# Designing a minibinder for a Bet v I family protein

The target is a Bet v I/Major latex protein domain-containing protein from Pentapetalae.

Target sequence: MGVITCETNTISSIPPAKLFKASVLDADILIPKILPQAIKNVEILHGDGGVGTIKLITFGDGSQFKNMKQRVDGVDKENYTYNYTIIEGDALMDVLESISYNIKIEPYENGGSICKKTSTYHTKGDVQIKEEDIKAGKEKAIGLFKAIEAYLLANPDAY

Starting binder: MPFQQTTIRDDDDDGDTRTYTVYVYYDGDTLTFDIYDDDDDDDDRVRVYSFKFSIKVFPLLFLFFLFNFYFEMFVLKLIKN

In silico complex, binder last:
Amino acid sequence: MGVITCETNTISSIPPAKLFKASVLDADILIPKILPQAIKNVEILHGDGGVGTIKLITFGDGSQFKNMKQRVDGVDKENYTYNYTIIEGDALMDVLESISYNIKIEPYENGGSICKKTSTYHTKGDVQIKEEDIKAGKEKAIGLFKAIEAYLLANPDAY
Amino acid sequence: MPFQQTTIRDDDDDGDTRTYTVYVYYDGDTLTFDIYDDDDDDDDRVRVYSFKFSIKVFPLLFLFFLFNFYFEMFVLKLIKN
């Protein structure tokens, strides 16, 4: 019965239209191509990519999760906004009812972009973040980055 | 200037709020993560953790995707315990 909210601002030198195209419109094909150890496949179960589309996301071999279902809640190509919700999957870990996302890409300095992402984790109970969990999360995160780095060094033509 | 800044807010049923801020810096060679606990009664932030590692092989767009995926897995790990 709690809410965890993450607000993430990411700065990029990529112009807004190009970043939105790559990170939202083409992401289903692009992410499995460049990060297959993280996301193995994205399959549309229903819809055409617009509002109401249901996607099955299959995690790669580097993930502790198998899959999840994503629902598209909004796409605004003129204002570079994208809303979606994780509605099913073992990534919800029986402690989350859902995860909702709002992404907005805006112009930033020197022709670049700032990507504003709000992630809302709807918890089934009282979930608290503890300092020891931050340390454990850090160790896991470093391991994932190093695995991906090793893959890219061994496969220089992958992207 | 940080490549990415994330604020994580954990609101419980009693109205208590725990807040952490994560700054990520990338200078073309090294990713640096600075994590702060902002929910102390003190005006000054307390850095809980800092870590860094070298990543040299990425186009900017690839780094954007990589970091967003990694950060999501980090948040899920925090939720799981």

All structures and outcomes here are model predictions, not experimental measurements.

## The first strand, helix and sheet face

The first candidate, Asp12→Tyr, is predicted to be neutral. In the binder's first strand, Asp12 lies near the like-charged target Asp126, whereas tyrosine rests against target Gln128. Relieving that apparent repulsion seems to matter little, so the starting binder remains the working design.

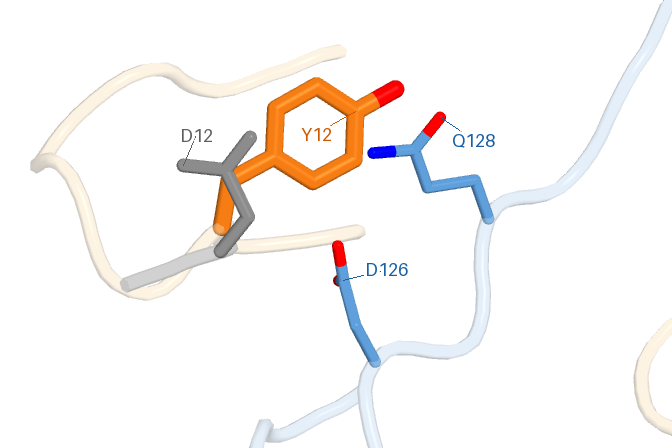
Asp12→Tyr beside target Asp126 and Gln128, with the old side chain gray, the new one orange and target residues blue. The close-ups each come from a single predicted structure, whose polar contacts are dashed; the text follows the consensus of the predictions, so the two can differ.

With Met73→Glu, in the binder's helix, predicted affinity decreases. Methionine lies against target Phe65, a poor partner for a carboxylate. The model cannot place this candidate reliably, so that mismatch is only an inference.

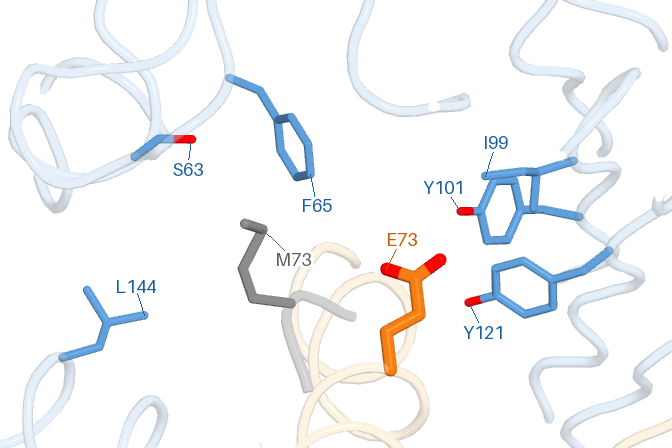
Met73→Glu overlaid on the earlier pose, among target Ser63, Phe65, Tyr101, Tyr121 and Leu144.

Further along the helix, Leu78→Arg is predicted to impair binding. Leucine touches target Ile129, Asp133 and Ile134. Arginine could in principle pair with the aspartate, but probably suits the isoleucines poorly; no dependable pose emerges to settle this.

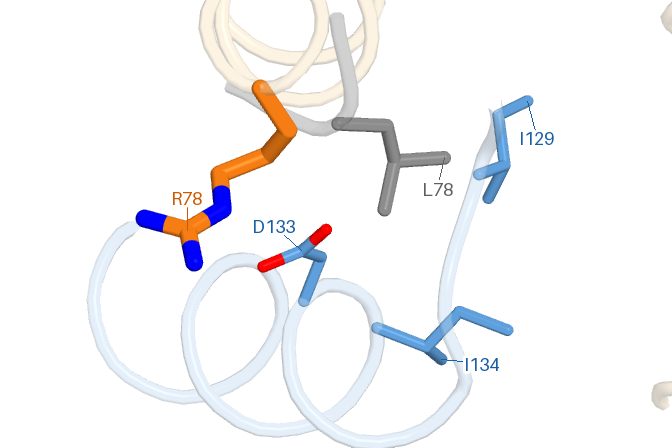
Leu78→Arg overlaid on the earlier pose, near target Ile129, Asp133 and Ile134.

Phe53→Gly probably underperforms in silico. This ring on the binder's fourth strand covers target Ile142 and Phe145. Glycine would remove that packing and could loosen the strand, though its pose is uncertain. The working design is still unchanged.

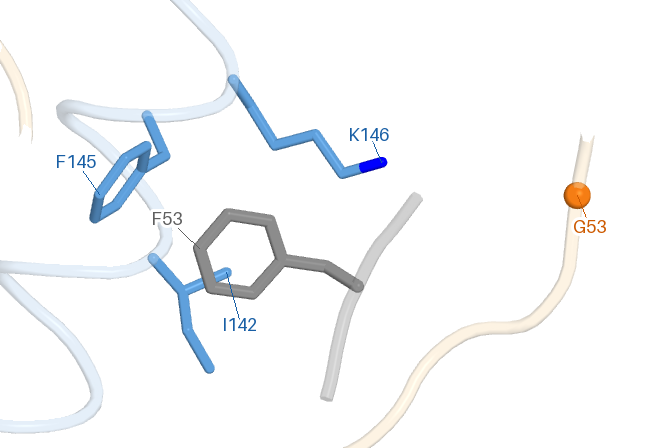
Phe53→Gly overlaid on the earlier pose, near target Ile142, Phe145 and Lys146.

## The strand pairing and helix position 73

The next candidate combines Phe3→Ile and Phe58→Met, and predicted binding is improved. Binder position 3 gives up packing against target Thr10 but keeps its backbone hydrogen bonding with Ile11. In the loop before the helix, Phe58 has no consistent partner, while methionine grazes target Leu152. Neither mutation can be credited alone, and both enter the working design.

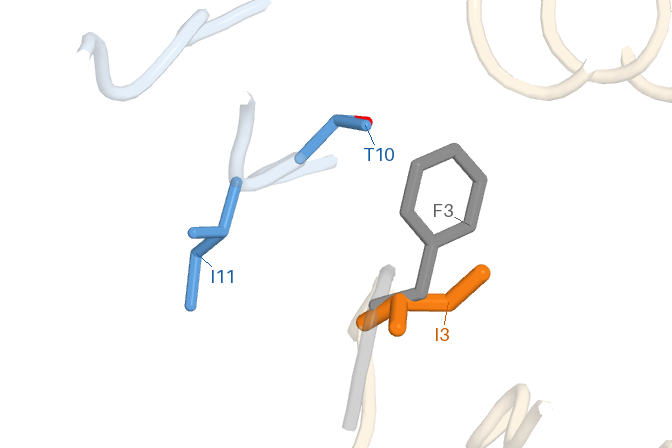
Phe3→Ile beside target Thr10 and Ile11.

On this new background, Met73→Glu is again predicted to be deleterious. Here methionine has no persistent target contact, while glutamate hydrogen-bonds to target Ser63 and lies against Phe65. That bond may not repay the cost of taking a charge out of water.

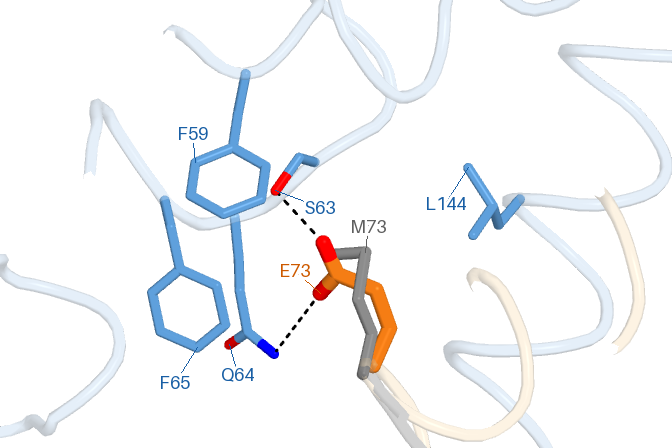
Met73→Glu among target Phe59, Ser63, Gln64, Phe65 and Leu144.

Predicted affinity increases with Asp10→Phe, in the binder's first strand. Aspartate touches target Ile4; the ring reaches Ile129 as well, plausibly a better match for these nonpolar neighbours. The pose also shifts: binder Tyr49 gains target Lys135 and Lys138, while binder Asp11 loses its backbone pairing with Val3. The benefit therefore need not be purely local. Phe10 joins the working design.

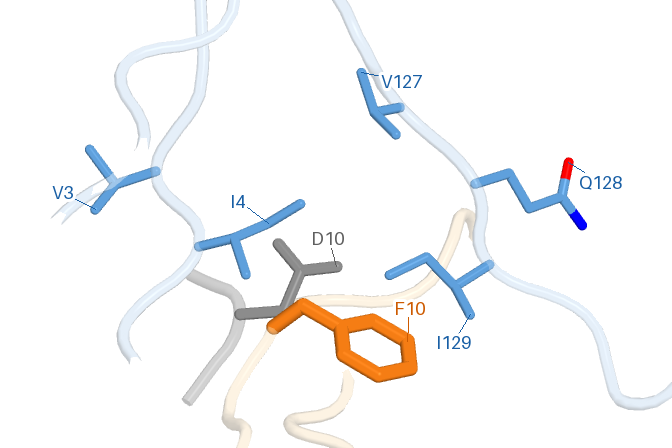
Asp10→Phe near target Val3, Ile4, Val127, Gln128 and Ile129.

In the same strand, Thr6→Ser is predicted to improve binding greatly. Both residues hydrogen-bond to and rest against target Thr8, so the local contacts do not explain the gain. Elsewhere, binder Asp13 acquires a backbone hydrogen bond with target Gln128, and binder Phe53 reaches Lys146. Ser6 is carried forward.

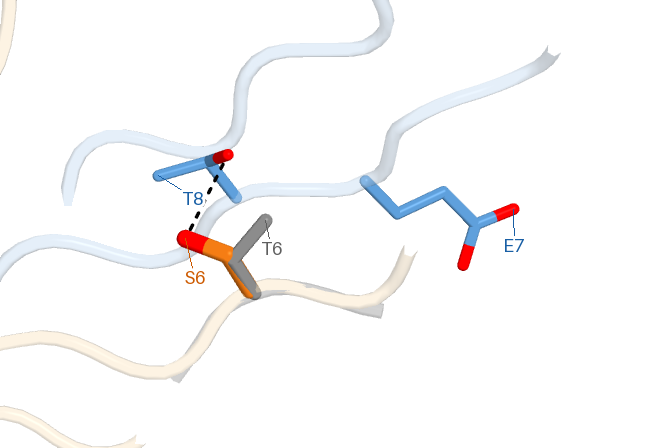
Thr6→Ser beside target Glu7 and Thr8.

## Aromatic residues of the helix and sheet

Together, Phe62→Glu and Phe71→Met underperform badly in silico. Near the start of the binder's helix, Phe62 sits against target Ile34, Leu35 and Tyr159; glutamate loses Leu35 and brings charge to a greasy patch. Binder Phe71 contacts target Cys6, whereas methionine only brushes Thr8. This candidate cannot separate the two effects.

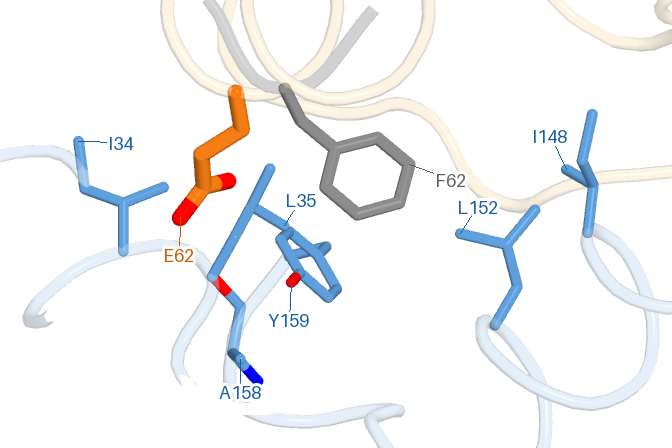
Phe62→Glu among target Ile34, Leu35, Ile148, Leu152 and Tyr159.

With Gln5→Lys and Phe69→Arg, predicted binding is sharply reduced. Binder position 5 keeps its backbone pairing with target Asn9. The helix's Phe69 nestles against target Ala38, Phe59 and Leu144, but arginine makes only glancing contact with Phe59 and Ser63, and the pose shifts. Lost nonpolar packing is the likelier cause, though it is not isolated.

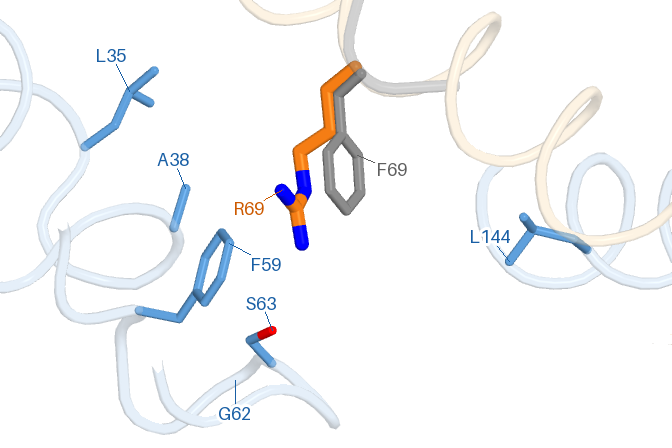
Phe69→Arg among target Leu35, Ala38, Phe59, Ser63 and Leu144.

Phe51→Met, on the binder's fourth strand, is predicted to be strongly deleterious. The ring lies on target Lys138 and Ile142, whereas methionine meets Phe145 and Lys146, and binder Leu31 loses Phe145. Hydrophobicity alone seems insufficient; a rigid, flat ring may help seat the sheet against the target's helix.

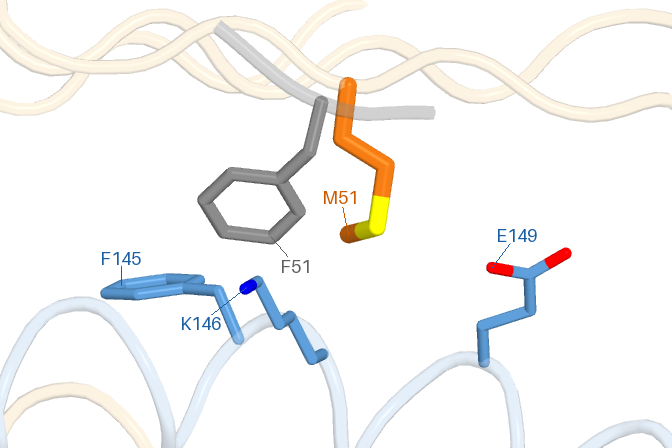
Phe51→Met, with the old binder overlaid on the new pose, near target Phe145, Lys146 and Glu149.

Predicted affinity decreases when Phe62→Glu is paired with Phe67→Leu. Glutamate retains only target Ile34, giving up Leu35 and Tyr159. Neither residue at binder position 67 touches the target consistently, which points toward position 62 without proving it responsible. The working design keeps both phenylalanines.

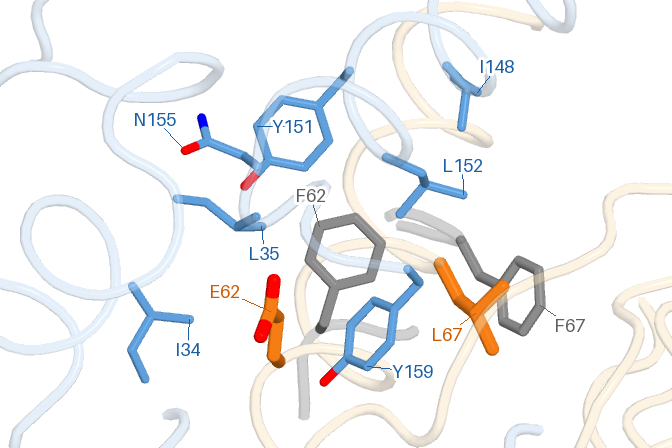
The Phe62→Glu and Phe67→Leu candidate near target Ile34, Leu35, Leu152 and Tyr159.

## The helix and its flanking strands

Phe10→Asn is predicted to impair binding severely. In the working design, this first-strand ring leans on target Ile129. Asparagine touches Ile4 and Ile129 and hydrogen-bonds to the target backbone at Val127 and Ile129. Since phenylalanine outperforms both aspartate and asparagine in silico, nonpolar bulk appears more valuable here than polar bonding.

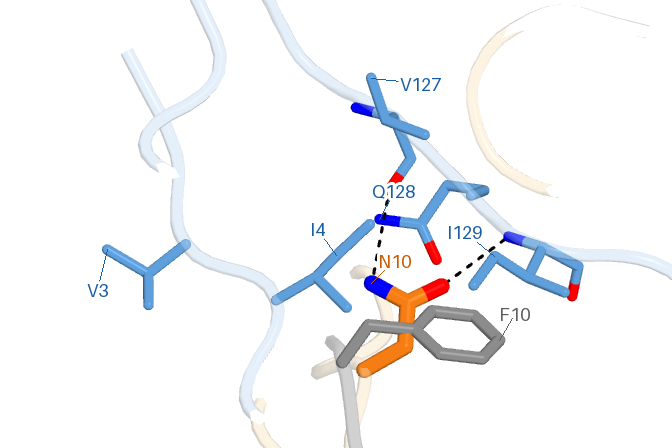
Phe10→Asn near target Val3, Ile4, Val127, Gln128 and Ile129.

Shortening a helix side chain with Glu72→Asp reduces predicted binding. Glutamate hydrogen-bonds to and lies against target Tyr101 and Tyr121. Aspartate still touches Tyr101 and forms a salt bridge with target Lys117, but loses the tyrosine hydrogen bonds. The charge is unchanged, so reach probably makes the difference.

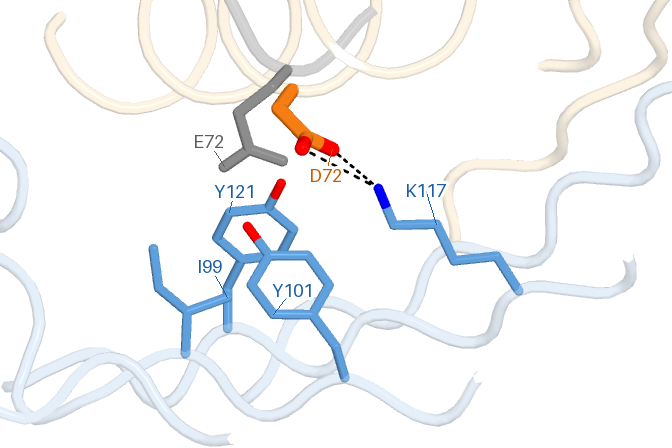
Glu72→Asp among target Ile99, Tyr101, Lys117 and Tyr121.

On its own, Phe62→Glu causes a large decrease in predicted affinity. Glutamate stays against target Ile34 and Tyr159 but loses Leu35. This mutation thus suffices for a heavy penalty, probably by replacing a well-packed ring with charge. The contacts do not explain why the candidate with Leu67 suffers less.

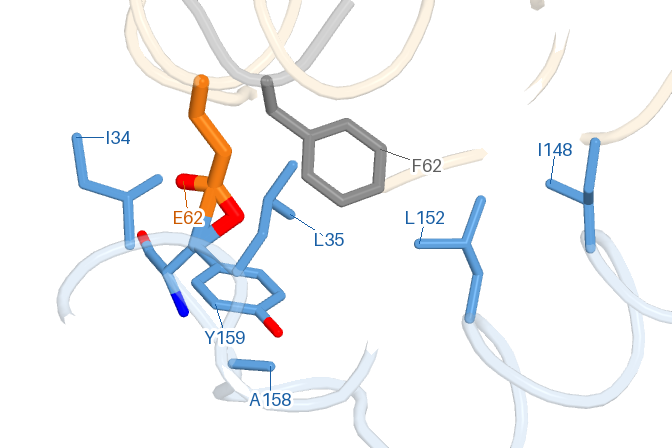
Phe62→Glu beside target Ile34, Leu35, Ile148, Leu152 and Tyr159.

At the binder's C-terminus, Asn81→Tyr underperforms in silico. Asparagine hydrogen-bonds to target Asp133 and touches Ala136. Tyrosine instead meets target Val95 and bonds to the backbone of Asp94. The small amide's link to the target's helix may be worth more than these loop contacts.

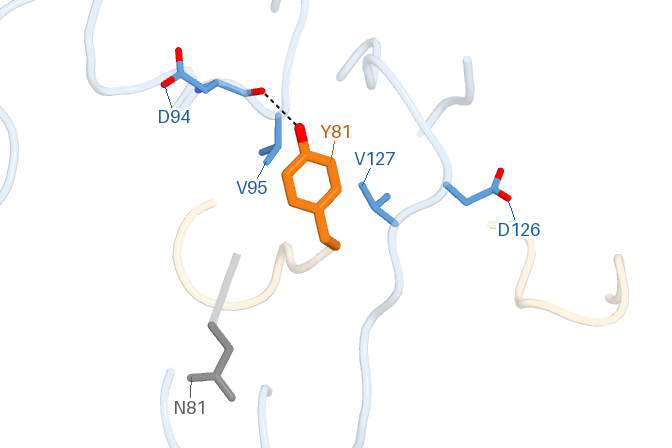
Asn81→Tyr, with the old binder overlaid on the new pose, near target Asp94, Val95, Asp126 and Val127.

Combining Phe69→Arg and Met73→Glu is predicted to be highly deleterious. Arginine keeps target Ala38 and Phe59 but loses Leu144. Glutamate trades methionine's contacts with target Phe65 and Leu144 for a hydrogen bond to Ser63 and a salt bridge with Lys140. Polar partners apparently fail to compensate for charging this helix face, although each mutation's share is unknown.

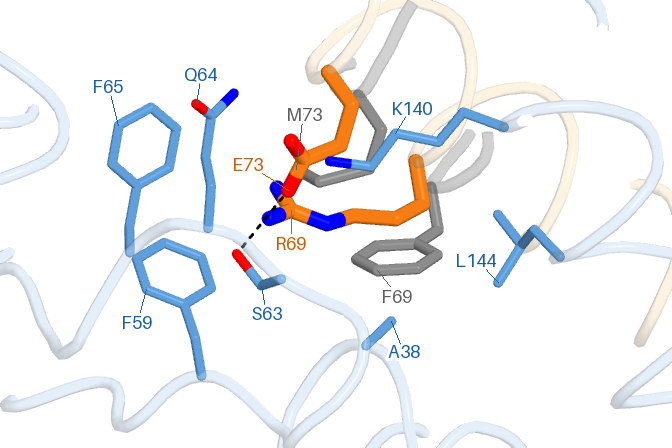
Phe69→Arg and Met73→Glu among target Ala38, Phe59, Ser63, Phe65, Lys140 and Leu144.

With Leu31→Trp, on the binder's third strand, predicted affinity decreases steeply. Both side chains contact target Phe145, but binder Tyr49 now loses Ile134 and Lys135. The larger indole may disturb how the sheet sits, without finding a new partner. Leu31 stays.

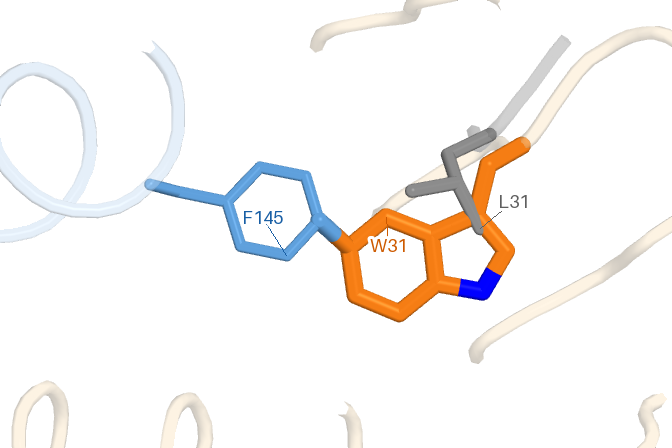
Leu31→Trp against target Phe145.

## What this target wants from a binder

The best design carries Phe3→Ile, Thr6→Ser, Asp10→Phe and Phe58→Met. It far outperforms the starting binder in silico, and its interface is modelled with confidence.

Final binder: MPIQQSTIRFDDDDGDTRTYTVYVYYDGDTLTFDIYDDDDDDDDRVRVYSFKFSIKVMPLLFLFFLFNFYFEMFVLKLIKN

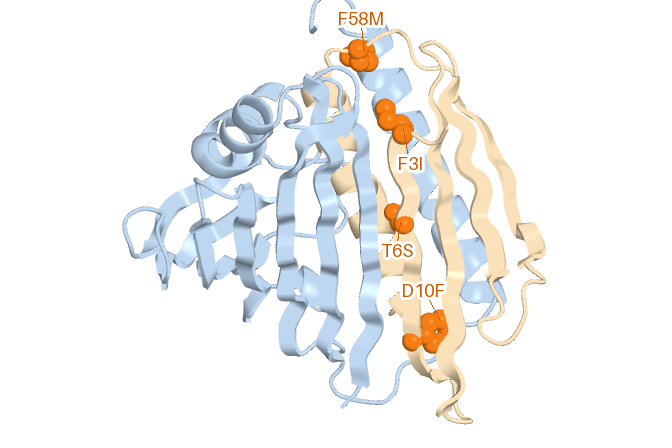
The final complex, with the target pale blue, the binder pale orange and side chains that differ from the start as orange spheres.

The predictions favor a binder that pairs its edge strand with the target's first strand, packs a largely hydrophobic helix against the target's nonpolar residues, and lays its sheet over the target's helix from Ile134 to Lys146.

Along the binder's edge strand, they favor phenylalanine at position 10, facing target Ile129, and serine over threonine at 6, for reasons that remain unclear. Ile3 and the loop's Met58 are supported only as a pair.

On the binder's helix, the preferred residues are phenylalanine at 62, against target Ile34, Leu35 and Tyr159, and uncharged side chains such as Met73 and Leu78. Phe69 probably belongs with them, though it is never changed alone. Polar residues suit specific sites: Glu72 reaches target Tyr101 and Tyr121, and the terminal Asn81 meets Asp133.

On the binder's sheet, the predictions favor Phe51 and probably Phe53 over target Ile142, with modestly sized Leu31 against Phe145. They argue against adding charge to nonpolar patches, shortening Glu72, enlarging Leu31, or giving up hydrophobic packing for a new hydrogen bond or salt bridge.